# A nanobody against a bacterial DUF2188 domain-containing protein

Target, the DUF2188 domain-containing protein: MTQRYYTLAVREDGVWAPQYGAYSRADVHEEMLDYAERHALKDLRIIVTGDGQAAIDAAIARLNAKRGAK

Starting nanobody (VHH): QVQLQESGGGLVQAGGSLRLSCTVSGRTSSTFVLGWFRQAAGKGREFVAAMNWATGRTYHTDSVKGRFTISKDSAKNTMYLQMNSLKPEDTAVYYCAHDDSPVLTPEERRYDNWGQGTQVTVSS

Folding the sequences together gives this model.
């Protein structure tokens, strides 16, 4: 059974990478606020997936495919 | 197969320091996370700290921030937990855990390989 999983994605040098994940959105939000001390908010995203690594990888791949206007 | 070996536990007075070690074997890449968890008698297992092996990025639970430091020696395939300013409430069995995901997490069920644990006892 797939449970919702929240992952903080961070963009550095134009590339999104997953940095922290938890089953609690609040926990991930707290970590995002720590990252905001060193990153612009536009370079931080919380993504929601099932808890499998393949789902996380696919969501990160979609973020990286949205180069330019989006 | 990933294998984890912990060491460094023992008895120490409050205010003292102790360094735990976790040696990992059975990995050919650096794309994993190692974590430290602990379990006090009669309580559930709780997250302490974790490290992304490739990047060296770490995350610590609030109750140990500033007192515990997680680090590694890549040549020895060993993660460390340096525990300073120890308190009686830090008494627990400490576990090293491995997650194939390169994403830091406090969630114990994400970790699928565990060491046998090492006892840390802090006397007042």
């Amino acid at each position: 059974m797939t449970q919702r999983y929240y992952t903080l994605a961070v963009r550095e040098d134009g590339v999104w990478a997953p940095q922290y994940g938890a089953y609690s959105r609040a926990d991930v939000h707290e970590e995002m606020l720590d990252y905001a001390e060193r990153h612009a908010l536009k370079d931080l995203r919380i993504i929601v997936t099932g808890d499998g690594q393949a789902a996380i990888d696919a969501a990160i791949a979609r973020l990286n495919a949205k180069r330019g206007a989006k | 197969q990933v294998q984890l070996q912990e060491s460094g536990g023992g008895l120490v007075q409050a205010g003292g320091s102790l360094r735990l070690s976790c040696t990992v074997s059975g990995r050919t890449s650096s794309t994993f996370v190692l974590g430290w968890f602990r379990q006090a008698a009669g309580k559930g297992r709780e997250f302490v700290a974790a490290m992304n092996w490739a990047t060296g990025r770490t995350y610590h639970t609030d109750s140990v921030k500033g007192r515990f430091t997680i680090s590694k020696d890549s040549a020895k395939n060993t993660m460390y937990l340096q525990m300073n300013s120890l308190k009686p409430e830090d008494t627990a069995v400490y576990y090293c855990a491995h997650d194939d995901s390169p994403v830091l997490t406090p969630e114990e069920r994400r970790y699928d390989n565990w060491g046998q644990g090492t006892q840390v006892t802090v006397s007042s």

The site centred on a target strand running from P18 to A22, with Y5, Y23 and a helix bearing D27, E31 and Y35 nearby. The nanobody's CDR3 loop lay along that strand, while CDR2 reached toward the helix. Numbering is sequential along each chain and follows no antibody scheme, and every substitution was in the nanobody.

Each effect reported here rests on a computed assessment of a predicted structure, with nothing measured.

## CDR3 along the target strand

The T105N mutant ranked far worse than the starting design. In CDR3, T105 had hydrogen-bonded to target Y5 and to the backbone of target G21. With asparagine there, the nanobody could not be placed reliably. The longer amide may have been a poor fit for a spot suited to threonine's compact hydroxyl.

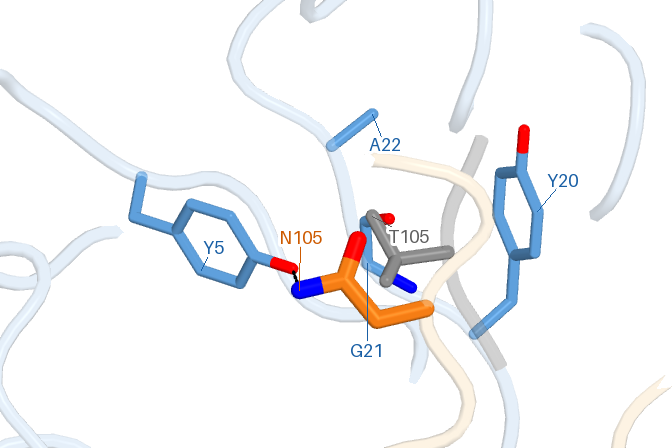
T105N beside target Y5, Y20, G21 and A22, with the old side chain in gray, the new one in orange and target residues in blue. Here and below, any dashes link polar atoms that lie close in one sampled model; the text goes by what most predictions agree on, which may be fewer bonds.

Made together, T28I, P106K and R109Q improved the modelled interface and were carried forward. Position 28 in CDR1 had no consistent target contact before or after. In CDR3, P106 had rested against target Y20 and A22, whereas K106 reached target D27 and formed a salt bridge. Q109 stayed against target Y23 but lacked arginine's hydrogen bond to target Q3. The lysine was a plausible source of the gain, though this mutant alone could not separate the substitutions.

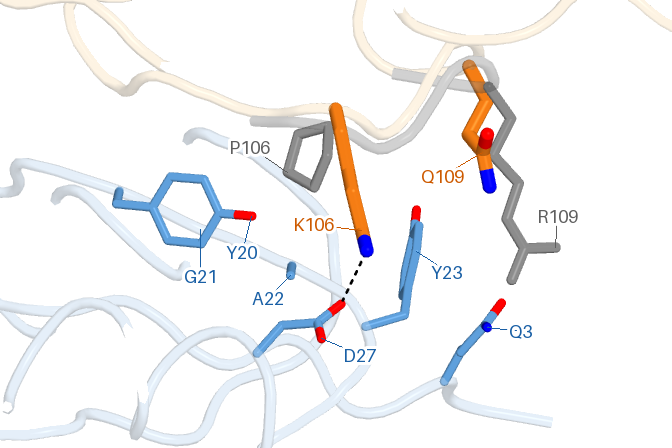
P106K and R109Q with target Q3, Y20, A22, Y23 and D27.

R110W brought a large predicted loss and was dropped. The CDR3 arginine had lain against target Y5 and hydrogen-bonded to the backbone of target D51, and the mutant gave no dependable model of the complex. Tryptophan can stack on tyrosine, but its rigid ring probably could not copy arginine's flexible reach to the backbone.

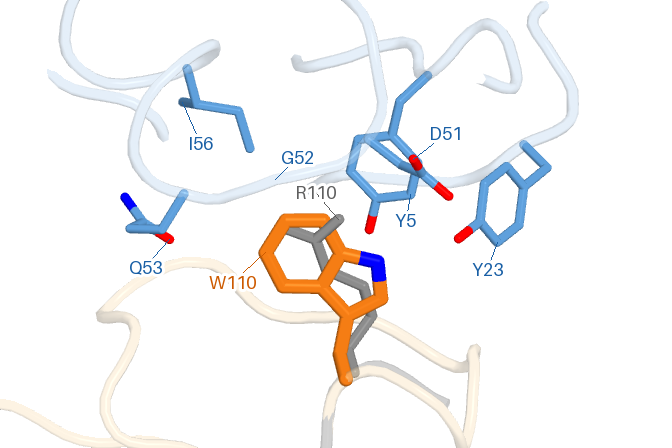
R110W among target Y5, Y23, D51 and Q53.

## CDR2 and CDR3 around target Y20

Y59F, in CDR2, scored above the best design so far and was kept. Both rings contacted target Y20 and E31, so the contacts did not explain the gain. The tyrosine hydroxyl had made no hydrogen bond to the target, and removing it may have spared the cost of partly burying an unpaired polar group.

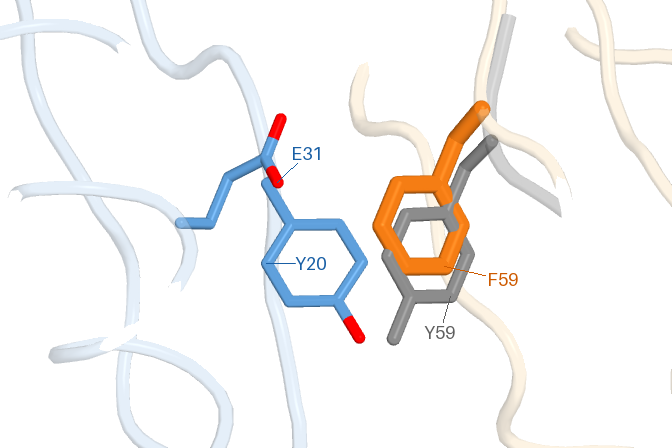
Y59F next to target Y20 and E31.

The reversion K106P ranked far worse, so lysine stayed. Proline returned to target Y20 and A22, giving up the salt bridge to target D27. Elsewhere, binder L104 lost its packing against target Y20, while binder R57 gained a hydrogen bond to target Y35. This isolated an advantage for lysine in this background, which could have come from its charge or from freeing the loop of proline's backbone constraint.

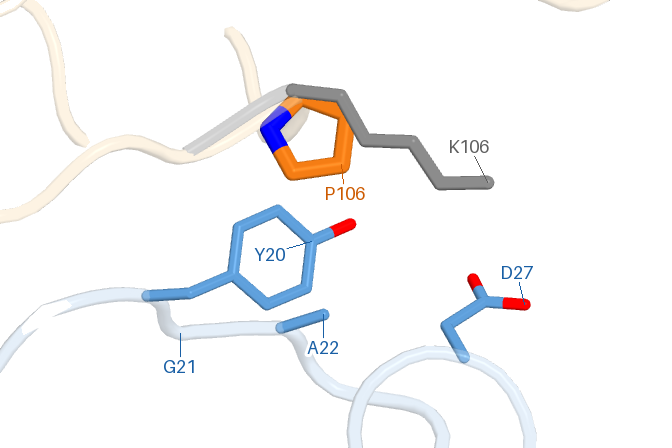
K106P with target Y20, G21, A22 and D27.

With L104A, the modelled interface deteriorated sharply. L104 had paired its CDR3 backbone with that of target Q19 and G21 and laid its side chain on target Y20. Alanine preserved the backbone hydrogen bonds but no longer reached the ring, suggesting that the pairing needed hydrophobic packing beside it.

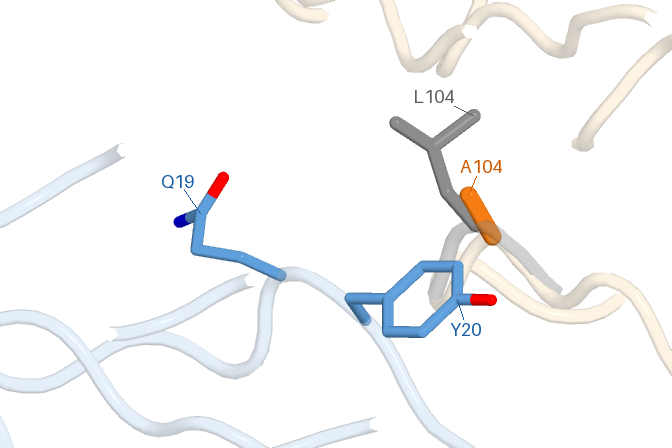
L104A beside target Q19 and Y20.

L104R scored far below the best design so far. Where leucine had provided backbone pairing and contact with target Y20, arginine left the nanobody's position uncertain. Length was evidently not enough, and a charged tip was probably unwelcome against this aromatic surface.

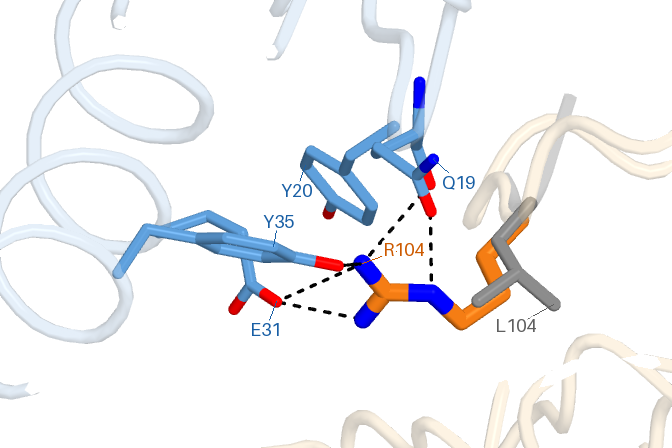
L104R with target Q19, Y20, E31 and Y35.

## CDR3 from the strand to target Y5 and Y23

The combination of L104R, Q109R and R110W was predicted to be very harmful. Beforehand, L104 had touched target Y20, Q109 had touched target Y23, and R110 had spanned target Y5, Y23 and the D51 backbone. No trustworthy arrangement emerged afterward. Since L104R and R110W had each caused a large loss alone, the result said little about Q109R.

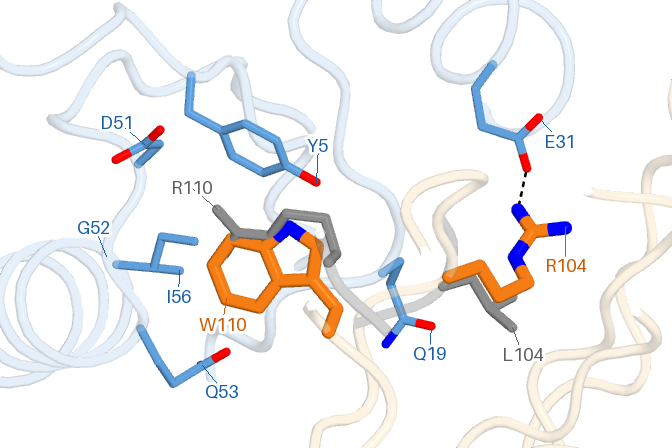
R110W and L104R with target Y5, Q19, E31 and D51.

T105V ranked far worse, and threonine was retained. Valine has nearly the same shape, but a methyl replaces the hydroxyl that could hydrogen-bond to target Y5 and the G21 backbone. The complex could no longer be modelled with confidence. Taken with T105N, this suggested that the position needed a hydrogen-bonding group held at just the right distance.

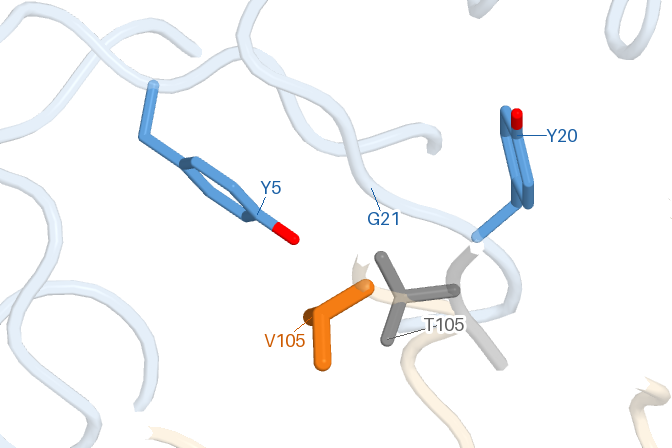
T105V near target Y5, Y20 and G21.

On its own, Q109R was predicted to be harmless, ranking about level with the best design so far. Arginine kept glutamine's packing against target Y23 and added hydrogen bonds to target Q3 and Y23. These brought no evident benefit, perhaps because such polar groups can be satisfied about as well by water. Q109 remained in the design.

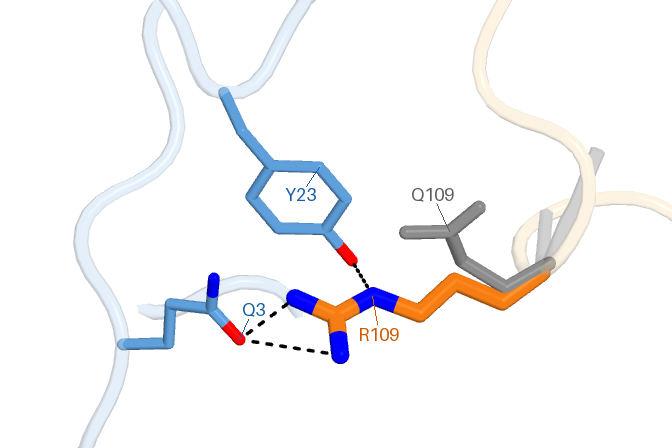
Q109R beside target Q3 and Y23.

A mutant carrying P102G, E107D and Q109R showed a large predicted loss. P102 had only grazed target P18 and Q53, and glycine grazed just the former. E107 had contacted target A22 and Y23 and hydrogen-bonded to the Y23 backbone, whereas the shorter aspartate kept only the Y23 packing. R109 again reached target Q3. Elsewhere, binder S101 lost its hydrogen bond to target Q53, and binder R57 gained one to target Y35. As Q109R had been neutral alone, a looser loop at 102, a shorter reach at 107, or both were the likelier causes.

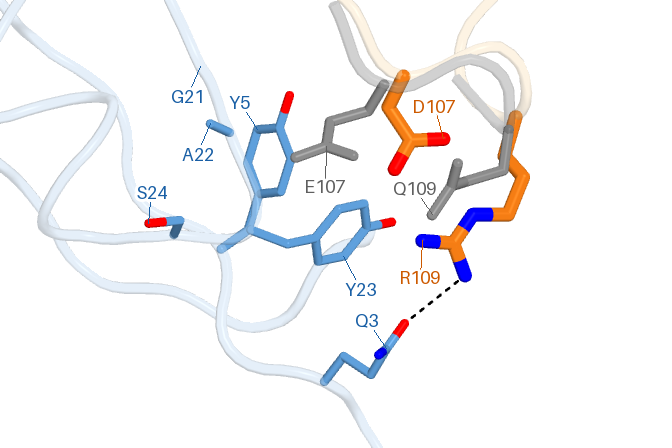
E107D and Q109R with target Q3, A22, Y23 and S24.

## The P18 to G21 stretch of the target and its flanks

L104I scored far below the best design so far. Isoleucine still lay against target Y20 and paired with the backbone of target G21, but the backbone hydrogen bond to target Q19 disappeared. A new hydrogen bond from binder R57 to target Y35 did not compensate. Isoleucine branches closer to the main chain than leucine, which may have disturbed the pairing despite their equal size.

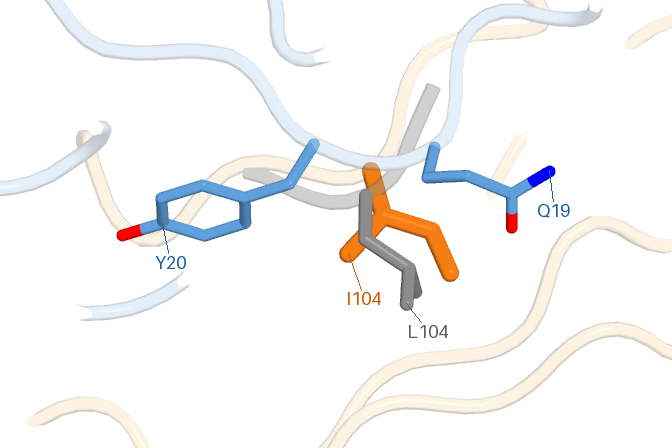
L104I against target Q19 and Y20.

When F59L, L104K and R110Q were introduced together, the modelled interface deteriorated severely, and none was kept. The original residues had engaged target Y20 and E31 from position 59, the strand from 104, and target Y5, Y23 and D51 from 110. The mutant had no reliable placement to compare. A charge at 104 echoed L104R, and glutamine shortened the reach at 110, but the loss could not be assigned to any one substitution.

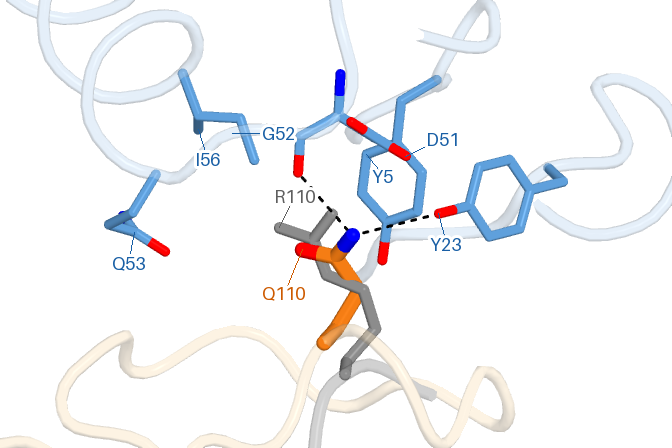
R110Q among target Y5, Y23, D51 and Q53.

The L104T substitution was predicted to be strongly harmful. Leucine's backbone pairing and contact with target Y20 gave way to an uncertain complex. Threonine is smaller, more polar and branched near the backbone, so it may have combined the drawbacks of alanine and isoleucine.

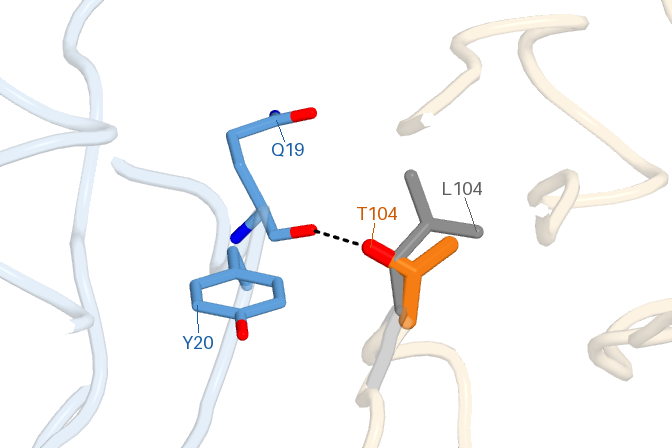
L104T with target Q19 and Y20.

V103Y, E107V and R110L, all in CDR3, jointly ranked far worse. V103 had sat against target P18 and Y20, while E107 and R110 had hydrogen-bonded to the target backbone at Y23 and D51, respectively. The mutant's docking was too uncertain to read new contacts from. Tyrosine may have crowded the strand, and the aliphatic side chains at 107 and 110 could not form hydrogen bonds, but these effects were not separated.

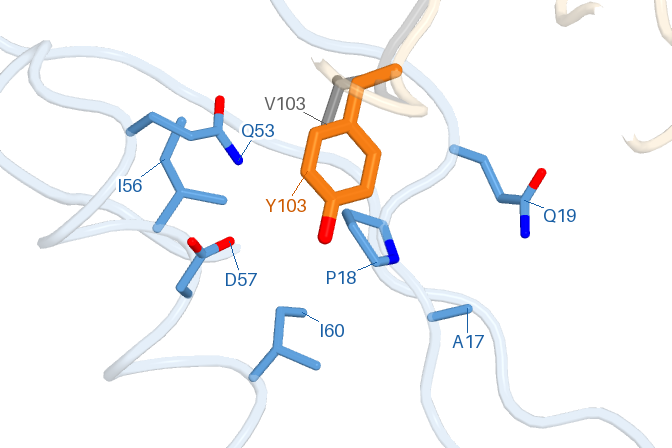
V103Y overlaid on the earlier design's pose, with target P18, Q19, Q53 and I56.

## CDR2 and the start of CDR3

R57L produced a large predicted loss. In the best design so far, this CDR2 arginine formed a salt bridge with target E12 and both touched and hydrogen-bonded to target Q19. Leucine merely brushed target Q19 and Y35. This polar patch appeared to call for a long, positively charged side chain, and arginine stayed.

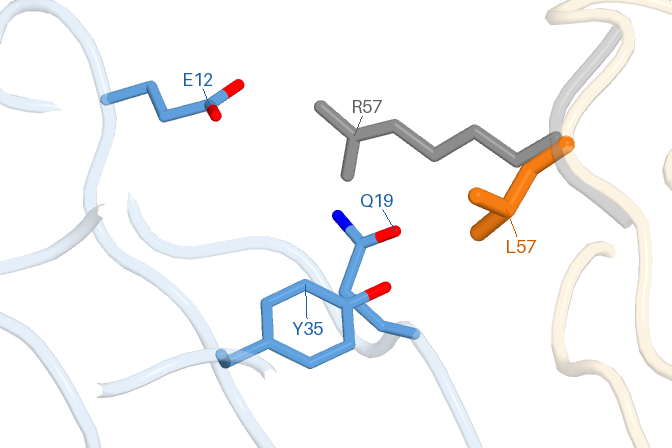
R57L near target E12, Q19 and Y35.

The S101R mutant ranked far worse and was set aside. Early in CDR3, serine had hydrogen-bonded to target Q53. Arginine instead leaned on that residue and hydrogen-bonded to the backbone of target D51. The new contacts did not account for the loss, although crowding or repulsion was possible because binder R110 also reached the D51 backbone.

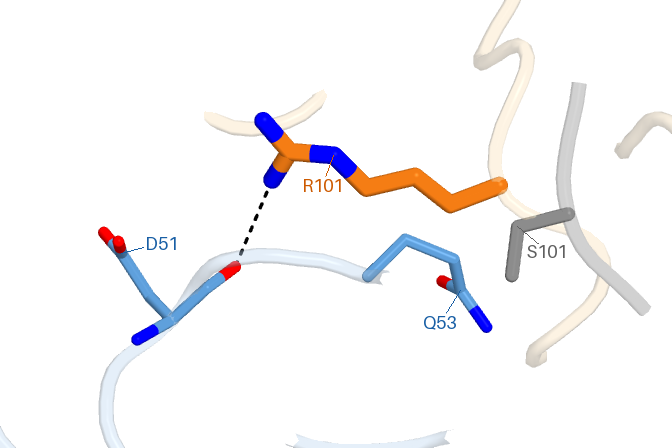
S101R beside target D51 and Q53.

F59V gave a predicted gain and was carried forward. Valine kept the CDR2 contact with target Y20 and gave up the one with target E31. Binder R57 gained a hydrogen bond to target Y35, and binder K106 settled against target Y20 while losing its salt bridge to target D27. The progression from tyrosine to phenylalanine to valine suggested that a compact, nonpolar residue let the neighbouring side chains fit better. It also showed that the D27 salt bridge was dispensable in this background.

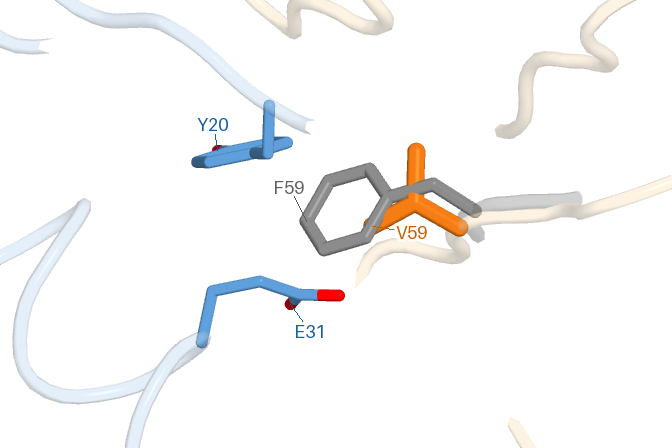
F59V next to target Y20 and E31.

## The whole interface

The best design overall carried T28I, Y59V, P106K and R109Q. It ranked far better than the starting nanobody, and its interface was predicted with confidence.

Final nanobody: QVQLQESGGGLVQAGGSLRLSCTVSGRISSTFVLGWFRQAAGKGREFVAAMNWATGRTVHTDSVKGRFTISKDSAKNTMYLQMNSLKPEDTAVYYCAHDDSPVLTKEEQRYDNWGQGTQVTVSS

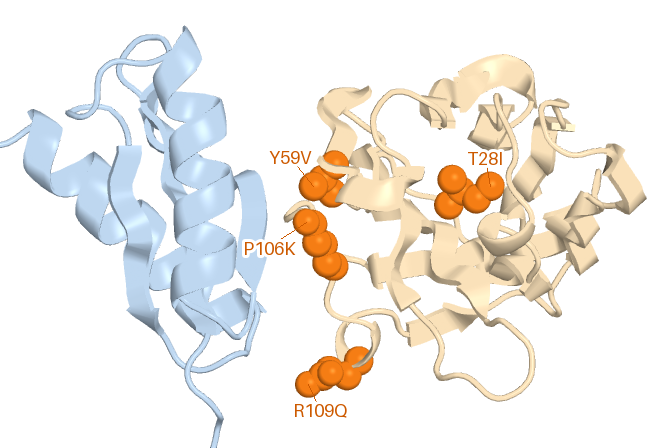
The whole final complex, with the target in pale blue, the nanobody in pale orange and the side chains that differ from the start as orange spheres.

The predictions favored a binder whose CDR3 paired with the target backbone at Q19 and G21 while covering target Y20. Leucine at binder position 104 did both, and smaller, charged or beta-branched replacements all scored far below it. Next door, position 105 needed threonine's short-reach hydroxyl for target Y5 and G21. Around this core, the models preferred a small polar serine at 101 for target Q53, arginine at 110 for target Y5, Y23 and the D51 backbone, and arginine at 57 for target E12, Q19 and Y35.

At binder position 59, a small hydrophobic side chain against target Y20 ranked best. At 106, lysine was favored over proline, though it did not have to form a salt bridge. Position 109 accepted either glutamine or arginine. Binder V103 and E107 held their contacts in the final design but were changed only in combinations, so the case for keeping them was less direct, and I28 had no demonstrated role. The predictions argued against disturbing the backbone pairing, adding bulk at 101 or 110, or replacing the polar anchors at 57 and 105 with hydrophobic residues.